Side-chain replacements in a nanobody against uroporphyrinogen-III C-methyltransferase

The target is uroporphyrinogen-III C-methyltransferase from Bacillus subtilis.

Target sequence: MGKVYIVGAGPGDPDLLTIKALKAIEKADVILYDRLVNKEILQYAKEQADLIYCGKLPDFHTMKQETINRFLVKYAQKGKMVVRLKGGDPFVFGRGGEEAECLSENGIPFEIIPGITSGIAAAAYAGIPVTHRDAGSNVAFVTGHYKKEEDFEEKWKALATGIDTLVIYMGIKNVQQIERKLLENGRDGSTPAAFIHWGTTDKQKSVFCTVDTLSETVIKENITNPSLIVIGNVVNYHYKLEWFESELKKQDLSEAL

Starting nanobody, numbered sequentially along the chain: QVQLQESGGGLVQAGGSLRLSCAASGYISSIHRMAWYRQAPGKEREFVAAIFNPGLTEYADSVKGRFTISRDNAKNTVYLQMNSLKPEDTAVYYCAAAVLRDGTFYSYWGQGTQVTVSS

A model of the two together, with the target as the first chain:
Amino acid sequence: MGKVYIVGAGPGDPDLLTIKALKAIEKADVILYDRLVNKEILQYAKEQADLIYCGKLPDFHTMKQETINRFLVKYAQKGKMVVRLKGGDPFVFGRGGEEAECLSENGIPFEIIPGITSGIAAAAYAGIPVTHRDAGSNVAFVTGHYKKEEDFEEKWKALATGIDTLVIYMGIKNVQQIERKLLENGRDGSTPAAFIHWGTTDKQKSVFCTVDTLSETVIKENITNPSLIVIGNVVNYHYKLEWFESELKKQDLSEAL
Amino acid sequence: QVQLQESGGGLVQAGGSLRLSCAASGYISSIHRMAWYRQAPGKEREFVAAIFNPGLTEYADSVKGRFTISRDNAKNTVYLQMNSLKPEDTAVYYCAAAVLRDGTFYSYWGQGTQVTVSS
């Protein structure tokens, strides 16, 4: 009987891969991965490992989640060491819980290897501490991708007034609704906000605004996915603590010489 | 480069059967998955069936239970066994392969084979 490792690949910077994840990748007989995994990480796999892409393809049929689950079970039943490699952290907006549940129901040994979720890492690479003694003592990680029947006003009131730092995944499509709901439920419109595009990668771009200009900023700056939204007074620490984007600019000048 | 050649199409009466074949050649070791699509006149191309390593399959709801995709690795050939054919199955059937090379996907398509089901 083999084993399945559900592994977080981290936010984009391949050097943010955990040692435990690296060891699992190096030993894997089979690696299932999606589009959000940095391809450089796959170079750590042994030469004979089967690399199976299970994300979306342009103009080609996308593998269903049920088929992904069947792959994990089938390979483990064949005695294989299986790595299910997911961007960020598998238990933070990654559907890793559903995959683990399937493995448990089928009696497959499994292990979860956490990864650095983009909500932590992108903020850090933008110089934004998601908590700070003087600016915020709690943080909520929320998805901006939701169904209308899950749009409870009580939820928005709690997010708007009870949470100092909001970190919103997948929020660009619904940014207009997010802005409106926060303002209607009492979030100060002047609250600092940031969009962090391609966080932790050499393509990282941070764009700063306020809650009451979120929608305007997306249009004006042509902000696209993948982007994270950070809202809270902690965002202003960027101006004192930014480090990564300065280093990217130094590298660009050095290479141009 | 992957080249795909479909065969086995033709005219059949409703309720009948056909077996389509798709022979793959070229850099076939890089083929990640294979699928059948179809396109009826005036309609968009639609998914029919896919086969993934190590042999797992998926089907469109309209053909589930009637069509079977299979693979002969020795001949590098994918088959579509079509049973209980209906007039609405009339279409040009295309074989497609997704090739993964250095983390980038490429798709290759055959020229298609006509299947006509008379009522």
């Amino acid at each position: 009987m083999g084993k399945v490792y559900i592994v977080g690949a981290g936010p984009g910077d391949p050097d943010l891969l955990t040692i435990k994840a690296l060891k699992a990748i190096e030993k894997a007989d089979v690696i299932l991965y999606d589009r959000l995994v940095n391809k450089e990480i796959l170079q750590y796999a042994k030469e004979q490992a089967d690399l199976i892409y299970c994300g979306k393809l342009p103009d080609f049929h996308t593998m269903k989640q049920e088929t992904i689950n069947r792959f994990l079970v089938k390979y483990a039943q064949k005695g294989k060491m299986v790595v299910r490699l997911k961007g960020g952290d598998p238990f933070v907006f990654g559907r890793g819980g559903e995959e683990a549940e399937c493995l448990s129901e089928n009696g497959i040994p499994f292990e979860i290897i956490p990864g650095i979720t983009s909500g932590i890492a992108a903020a850090a690479y933008a110089g934004i501490p998601v908590t700070h003694r003087d600016a915020g003592s709690n943080v909520a990680f929320v998805t901006g991708h939701y169904k209308k029947e899950e749009d409870f006003e009580e939820k928005w009131k709690a997010l708007a007034t009870g949470i100092d730092t909001l970190v919103i995944y997948m929020g660009i499509k619904n940014v207009q609704q997010i802005e409106r709901k926060l303002l209607e439920n009492g979030r100060d419109g002047s609250t600092p906000a940031a969009f962090i595009h391609w966080g932790t990668t050499d393509k990282q771009k941070s764009v700063f605004c306020t809650v009451d200009t979120l929608s305007e900023t997306v249009i004006k700056e042509n902000i696209t996915n993948p982007s994270l939204i950070v809202i809270g007074n902690v965002v202003n620490y960027h101006y004192k603590l930014e480090w990564f984007e300065s280093e990217l600019k130094k590298q660009d000048l050095s290479e141009a010489l | 480069q992957v080249q795909l050649q479909e065969s086995g199409g033709g005219l059949v009466q409703a309720g009948g059967s056909l077996r389509l074949s798709c022979a793959a050649s070229g850099y076939i070791s890089s083929i990640h998955r294979m699928a059948w699509y179809r396109q009826a006149p005036g309609k968009e191309r639609e998914f029919v069936a896919a086969i993934f390593n190590p042999g797992l399959t998926e089907y469109a709801d309209s053909v589930k239970g009637r069509f079977t995709i299979s693979r002969d690795n020795a001949k590098n050939t994918v088959y579509l066994q079509m049973n209980s054919l209906k007039p609405e199955d009339t279409a040009v059937y295309y074989c497609a392969a997704a090739v993964l090379r250095d983390g980038t996907f490429y798709s290759y398509w055959g020229q298609g084979t006509q299947v006509t089901v008379s009522s």

All structures and changes in binding described here are computed predictions, not laboratory measurements.

Mutant 1. The binder replacements are leucine 56 to tyrosine in CDR2 and alanine 98 to leucine in CDR3. Leu56 lies against target Arg70, Phe71 and Lys74, and Ala98 against target Phe60. The mutant ranks about level with the starting design, which remains the running best. Tyr56 gives up Arg70, while Leu98 reaches target Leu57 as binder Arg33 loses it, so the added bulk seems only to redistribute packing.

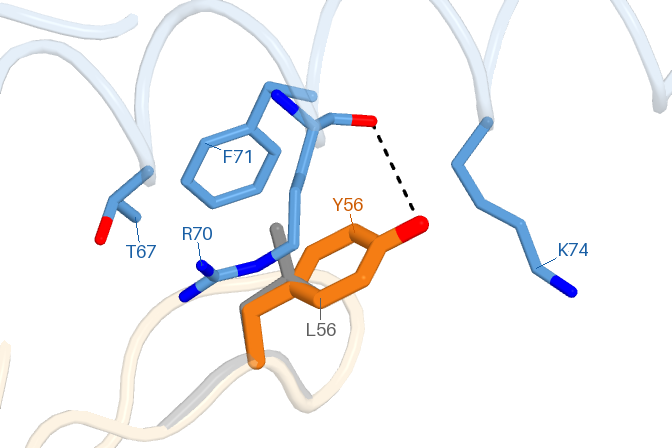
Leucine 56 to tyrosine near target Arg70, Phe71 and Lys74, with the old side chain gray, the new one orange and target residues blue. In every panel, a dashed line is a polar contact in that particular model; a bond that most other predictions lack is treated as absent in the text.

Mutant 2. Arginine 33 to valine in CDR1 is paired with asparagine 53 to arginine in CDR2. Arg33 hydrogen-bonds to the backbone of target Tyr53 and His61 and touches Leu57 and Phe60; binder Asn53 only grazes target Phe71 and Tyr75. The modelled interface improves, and the mutant becomes the running best. Val33 retains just Phe60, but binder Arg53 forms a salt bridge with target Asp50 and a hydrogen bond to the Leu51 backbone. The charge pair may outweigh the lost bonds, although neither replacement is tested alone.

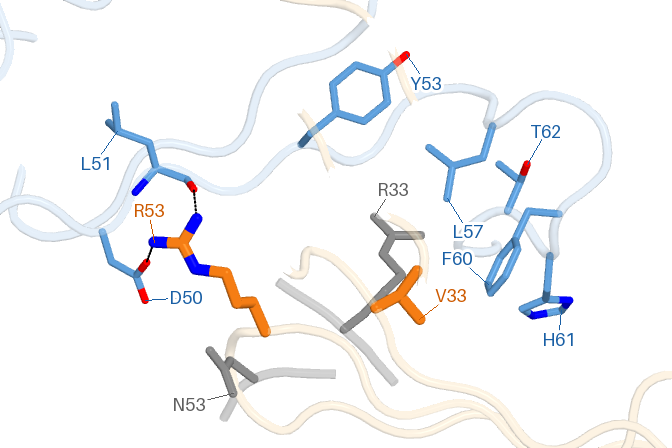
Arginine 33 to valine and asparagine 53 to arginine, with target Asp50, Leu51, Tyr53, Phe60 and His61.

Mutant 3. CDR2 receives phenylalanine 52 to isoleucine, proline 54 to phenylalanine and glutamate 58 to aspartate. On the target, Phe52 touches Met63; Pro54 touches Ile52, Phe71 and Tyr75; and Glu58 hydrogen-bonds to His61, Thr67 and the Lys64 backbone. The calculation disfavors the combination. The new isoleucine adds target Phe71, Phe54 lies against target Asp50 and Ile52, and Asp58 keeps the His61 and Thr67 bonds. Binder Tyr59 and Asp61 engage target Lys64, but Arg53 loses its salt bridge, perhaps because the new ring crowds Asp50.

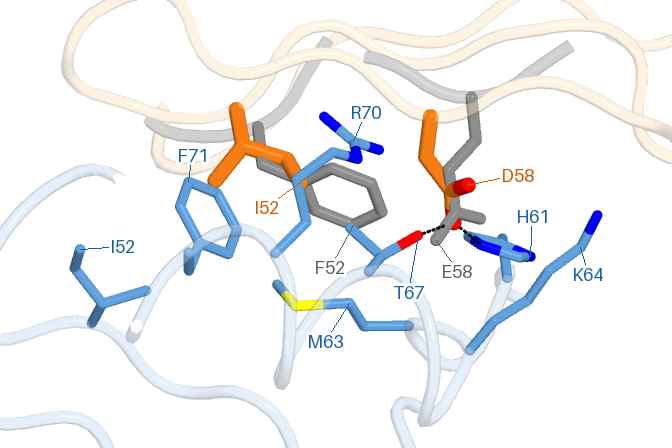
Glutamate 58 to aspartate and phenylalanine 52 to isoleucine, with target His61, Met63, Thr67 and Phe71.

Mutant 4. Serine 30 to glycine, at a CDR1 position with no stable target contact, accompanies glutamate 58 to aspartate, beside target His61, Lys64 and Thr67. Predicted affinity is essentially unchanged, and the running best stands. Asp58 preserves the glutamate's hydrogen bonds, the binder Tyr59 backbone bonds to target Lys64, and the binder's own Lys64 pairs with target Glu66. The shorter acid appears to be an adequate substitute.

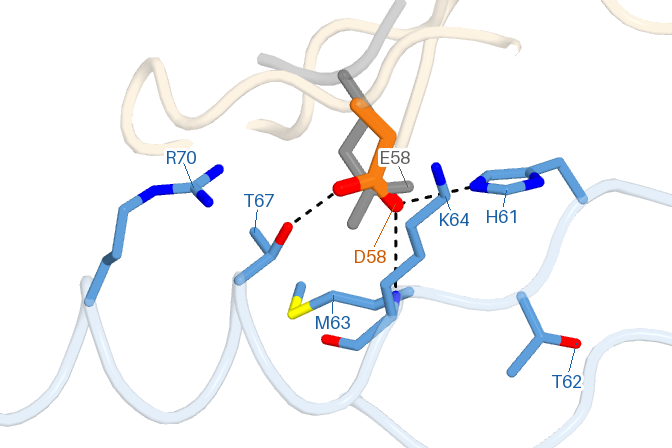
Glutamate 58 to aspartate, with target His61, Lys64 and Thr67.

Mutant 5. The replacements are phenylalanine 52 to arginine, proline 54 to alanine and, in CDR3, serine 107 to alanine. Phe52 rests on target Met63, Pro54 on target Ile52, Phe71 and Tyr75, and Ser107 on target Phe60. This mutant ranks lower than the running best. Arg52 bonds to the target Tyr53 backbone, the Ala54 backbone bonds to Tyr75, and Ala107 adds target Asp59. However, binder His32 loses its hold on Tyr53 and binder Arg53 its salt bridge, suggesting that the new arginine displaces useful interactions.

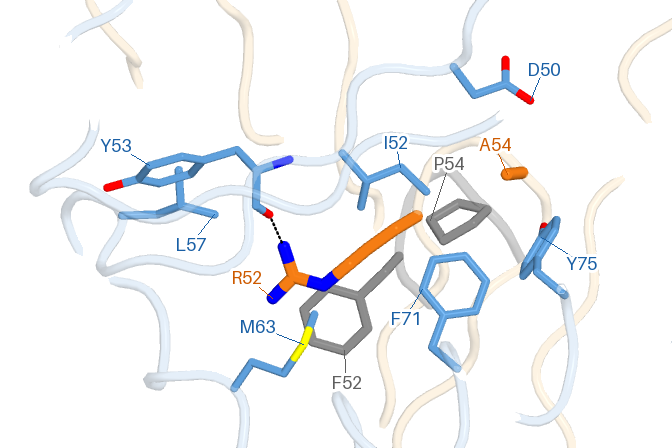
Proline 54 to alanine and phenylalanine 52 to arginine, with target Tyr53, Met63, Phe71 and Tyr75.

Mutant 6. The sole replacement is glycine 55 to aspartate, at a CDR2 position that makes no consistent contact. It is expected to enhance affinity and is carried forward. Asp55 forms a salt bridge with target Lys78 and lies against Lys74, to which its backbone hydrogen-bonds. An acid probably suits this site because it complements the two lysines on the target helix.

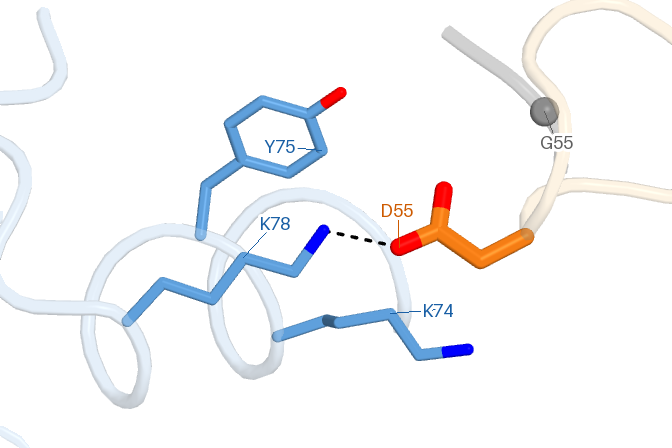
Glycine 55 to aspartate near target Lys74, Tyr75 and Lys78, with the previous binder overlaid on the new pose.

Mutant 7. Proline 54 to arginine and glutamate 58 to aspartate join aspartate 102 to glycine in CDR3. In the running best, Pro54 and Asp102 have no lasting contacts, while Glu58 meets target His61, Met63, Lys64 and Thr67. The calculation shows no clear preference, so nothing is retained. Arg54 pairs with target Asp50, Asp58 maintains the hydrogen bonds, and binder Arg53, Leu56 and Tyr59 gain contacts with target Leu51, Met63 and Lys64, respectively. The contacts do not explain why these additions bring no benefit.

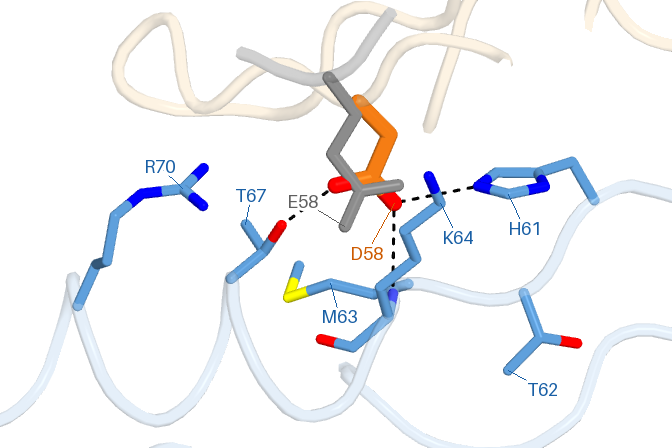
Glutamate 58 to aspartate, with target His61, Met63, Lys64 and Thr67.

Mutant 8. Proline 54 to arginine now comes with arginine 101 to leucine in CDR3; neither original residue steadily touches the target. The modelled interface deteriorates. Arg54 again pairs with target Asp50 and also touches Tyr75, while Leu101 makes no stable contact. A second arginine may be redundant at an acid already served by Arg53, but the decline cannot be assigned to either replacement.

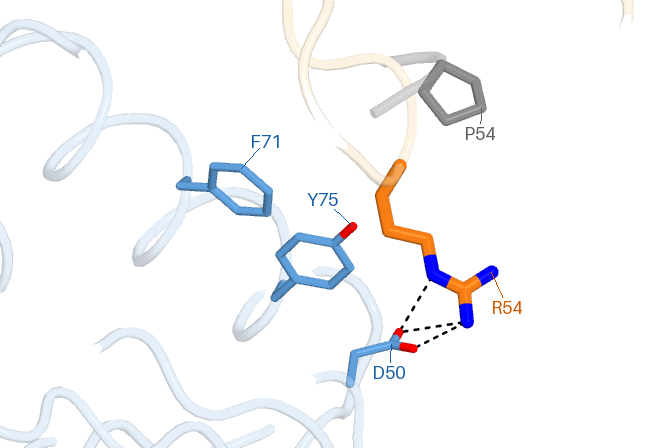
Proline 54 to arginine near target Asp50, Phe71 and Tyr75, with the previous binder overlaid on the new pose.

Mutant 9. This mutant combines aspartate 55 to serine, alanine 98 to arginine and serine 107 to asparagine. Asp55 engages target Lys74 and Lys78, and the other two residues touch target Phe60. It ranks far lower than the running best. No reliable binding arrangement emerges, so the new contacts are unknown. Loss of the acid and crowding of Phe60 by larger polar side chains are both plausible causes.

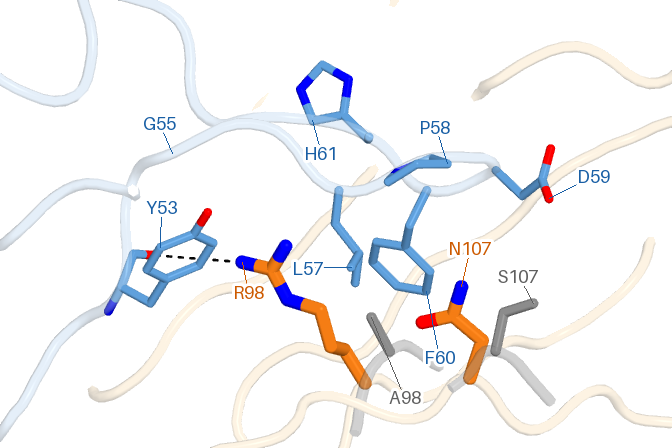
Alanine 98 to arginine and serine 107 to asparagine, with target Leu57, Asp59 and Phe60.

Mutant 10. Phenylalanine 52 to isoleucine is combined with arginine 101 to leucine. Phe52 contacts target Met63, whereas Arg101 has no regular partner. The pair is expected to reduce affinity greatly. The isoleucine touches target Phe71 instead of Met63, and Leu101 remains unengaged. Binder Asp61 and Ser107 gain polar contacts with target Lys64 and Asp59, but the Arg53 salt bridge disappears, as does some packing by binder Leu56 and Glu58. Since mutant 8 shares Leu101 and declines less, removing the ring may unsettle CDR2.

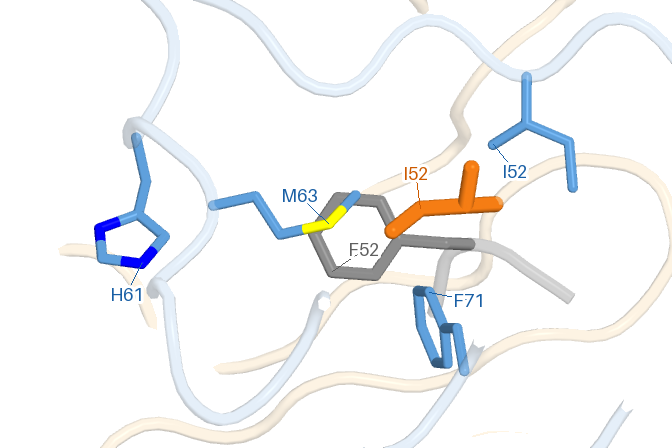
Phenylalanine 52 to isoleucine, with target Ile52, His61, Met63 and Phe71.

Mutant 11. Isoleucine 28 to threonine in CDR1 joins glutamate 58 to aspartate and aspartate 102 to glycine. Of the old residues, only Glu58 consistently meets the target, at His61, Met63, Lys64 and Thr67. The mutant ranks higher and becomes the running best. Asp58 keeps the hydrogen bonds and nestles against His61, binder Leu56 gains target Ile52 and Met63, and the Tyr59 backbone bonds to target Lys64. Gly102 merely brushes target Lys39, and Thr28 has no stable contact. Mutant 7 makes similar gains without benefit, so the difference may lie in Thr28 or in keeping Pro54; the contacts do not settle this.

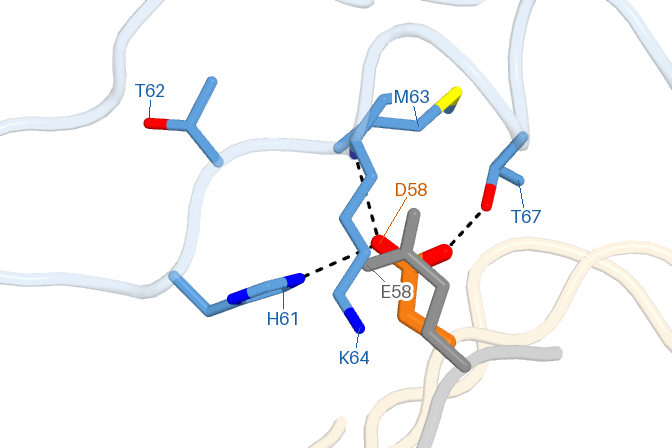
Glutamate 58 to aspartate, with target His61 through Lys64 and Thr67.

Mutant 12. The replacements are histidine 32 to tyrosine in CDR1, phenylalanine 52 to leucine in CDR2 and threonine 104 to glutamate in CDR3. His32 lies against target Tyr53 and bonds to its backbone, Phe52 touches target Met63, and Thr104 has no steady partner. The set is disfavored by the calculation. Tyr32 and Leu52 reproduce the old contacts and Glu104 adds none, but Asp55 loses a hydrogen bond to target Tyr75 and Leu56 loses Met63. An indirect shift in CDR2 may be responsible.

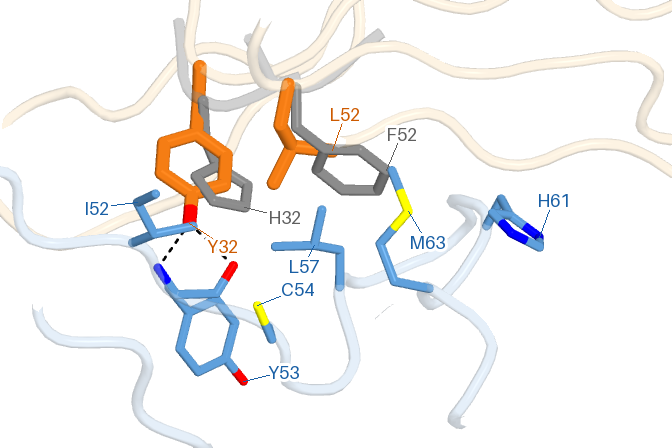
Histidine 32 to tyrosine and phenylalanine 52 to leucine, with target Ile52, Tyr53 and Met63.

Mutant 13. Histidine 32 to tryptophan, aspartate 55 to phenylalanine and alanine 98 to valine are made together. On the target, His32 holds Tyr53, Asp55 binds Tyr75 and Lys78, and Ala98 touches Phe60. A large reduction in affinity is expected. The binder cannot be placed with confidence, leaving no contacts to interpret. As in mutant 9, the acid at 55 is removed and residue 98 enlarged, although the bulky tryptophan could also contribute. Because leucine is tolerated at 98 in mutant 1, size there is a less likely cause.

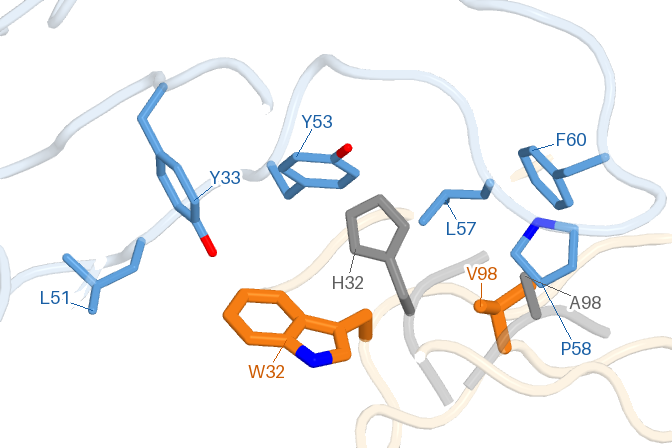
Histidine 32 to tryptophan and alanine 98 to valine, with target Tyr53, Leu57 and Phe60.

Mutant 14. Alanine 35 to methionine in CDR1 accompanies phenylalanine 105 to tyrosine in CDR3. Ala35 touches target Phe60, and Phe105 lies on target Tyr53 and Leu57. Relative to the running best, the modelled interface deteriorates. Met35 still meets Phe60, while Tyr105 leaves Tyr53 and adds target Pro58 and Phe60. Binder Tyr37 gains Phe60 as Val33 loses it. In CDR2, new contacts with target Phe71 and Lys74 come with loss of the Asp55 bond to Tyr75 and of Leu56 packing against Met63. Extra bulk around Phe60 may shift the whole fit.

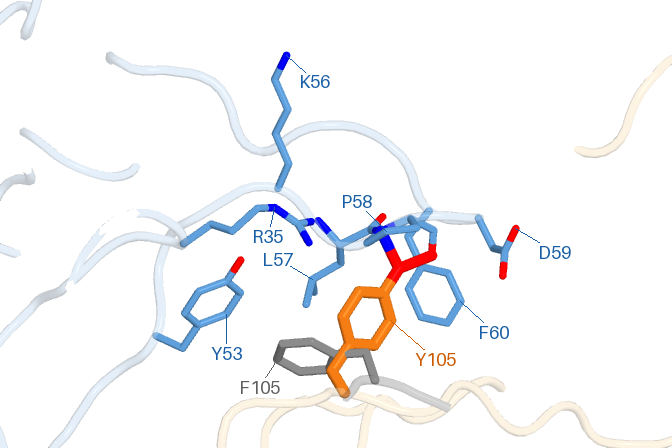
Phenylalanine 105 to tyrosine, with target Tyr53, Leu57, Pro58 and Phe60.

The best design overall is mutant 11, which carries Thr28, Val33, Arg53, Asp55, Asp58 and Gly102. It ranks far higher than the starting design, and its interface is predicted with moderate confidence.

Final sequence: QVQLQESGGGLVQAGGSLRLSCAASGYTSSIHVMAWYRQAPGKEREFVAAIFRPDLTDYADSVKGRFTISRDNAKNTVYLQMNSLKPEDTAVYYCAAAVLRGGTFYSYWGQGTQVTVSS

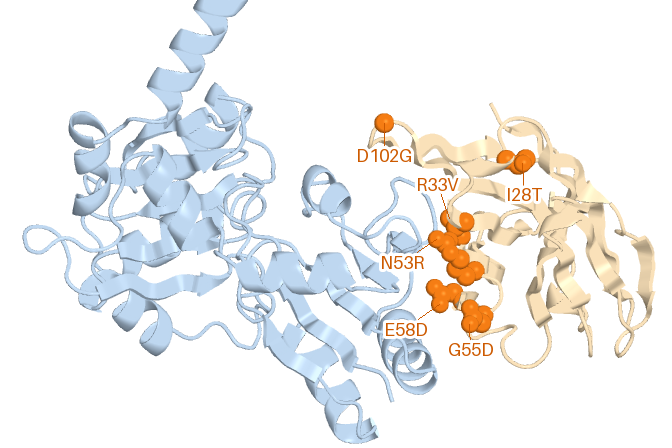
The final complex, with the target pale blue, the binder pale orange and side chains that differ from the start as orange spheres.

The predictions favor a CDR2 that complements the target's charged and polar groups: arginine at 53 for Asp50, aspartate at 55 for Lys78 and its neighbors, and either acid at 58 for His61, Thr67 and the Lys64 backbone. Only the benefit of Asp55 is shown in isolation. Between these positions, they favor the hydrophobic Phe52 and Leu56 around target Met63 and Phe71. Target Phe60 is enclosed by the small binder residues Val33, Ala35, Ala96, Ala98 and Ser107. Binder His32 and Phe105 hold target Tyr53, and framework Tyr37 and Phe47 meet target His61.

The calculation disfavors mutants that replace Phe52, remove Asp55, break the Arg53 salt bridge, enlarge His32 or bring larger polar side chains against Phe60. Each of these cautions rests on combined replacements, so the individual causes remain inferred.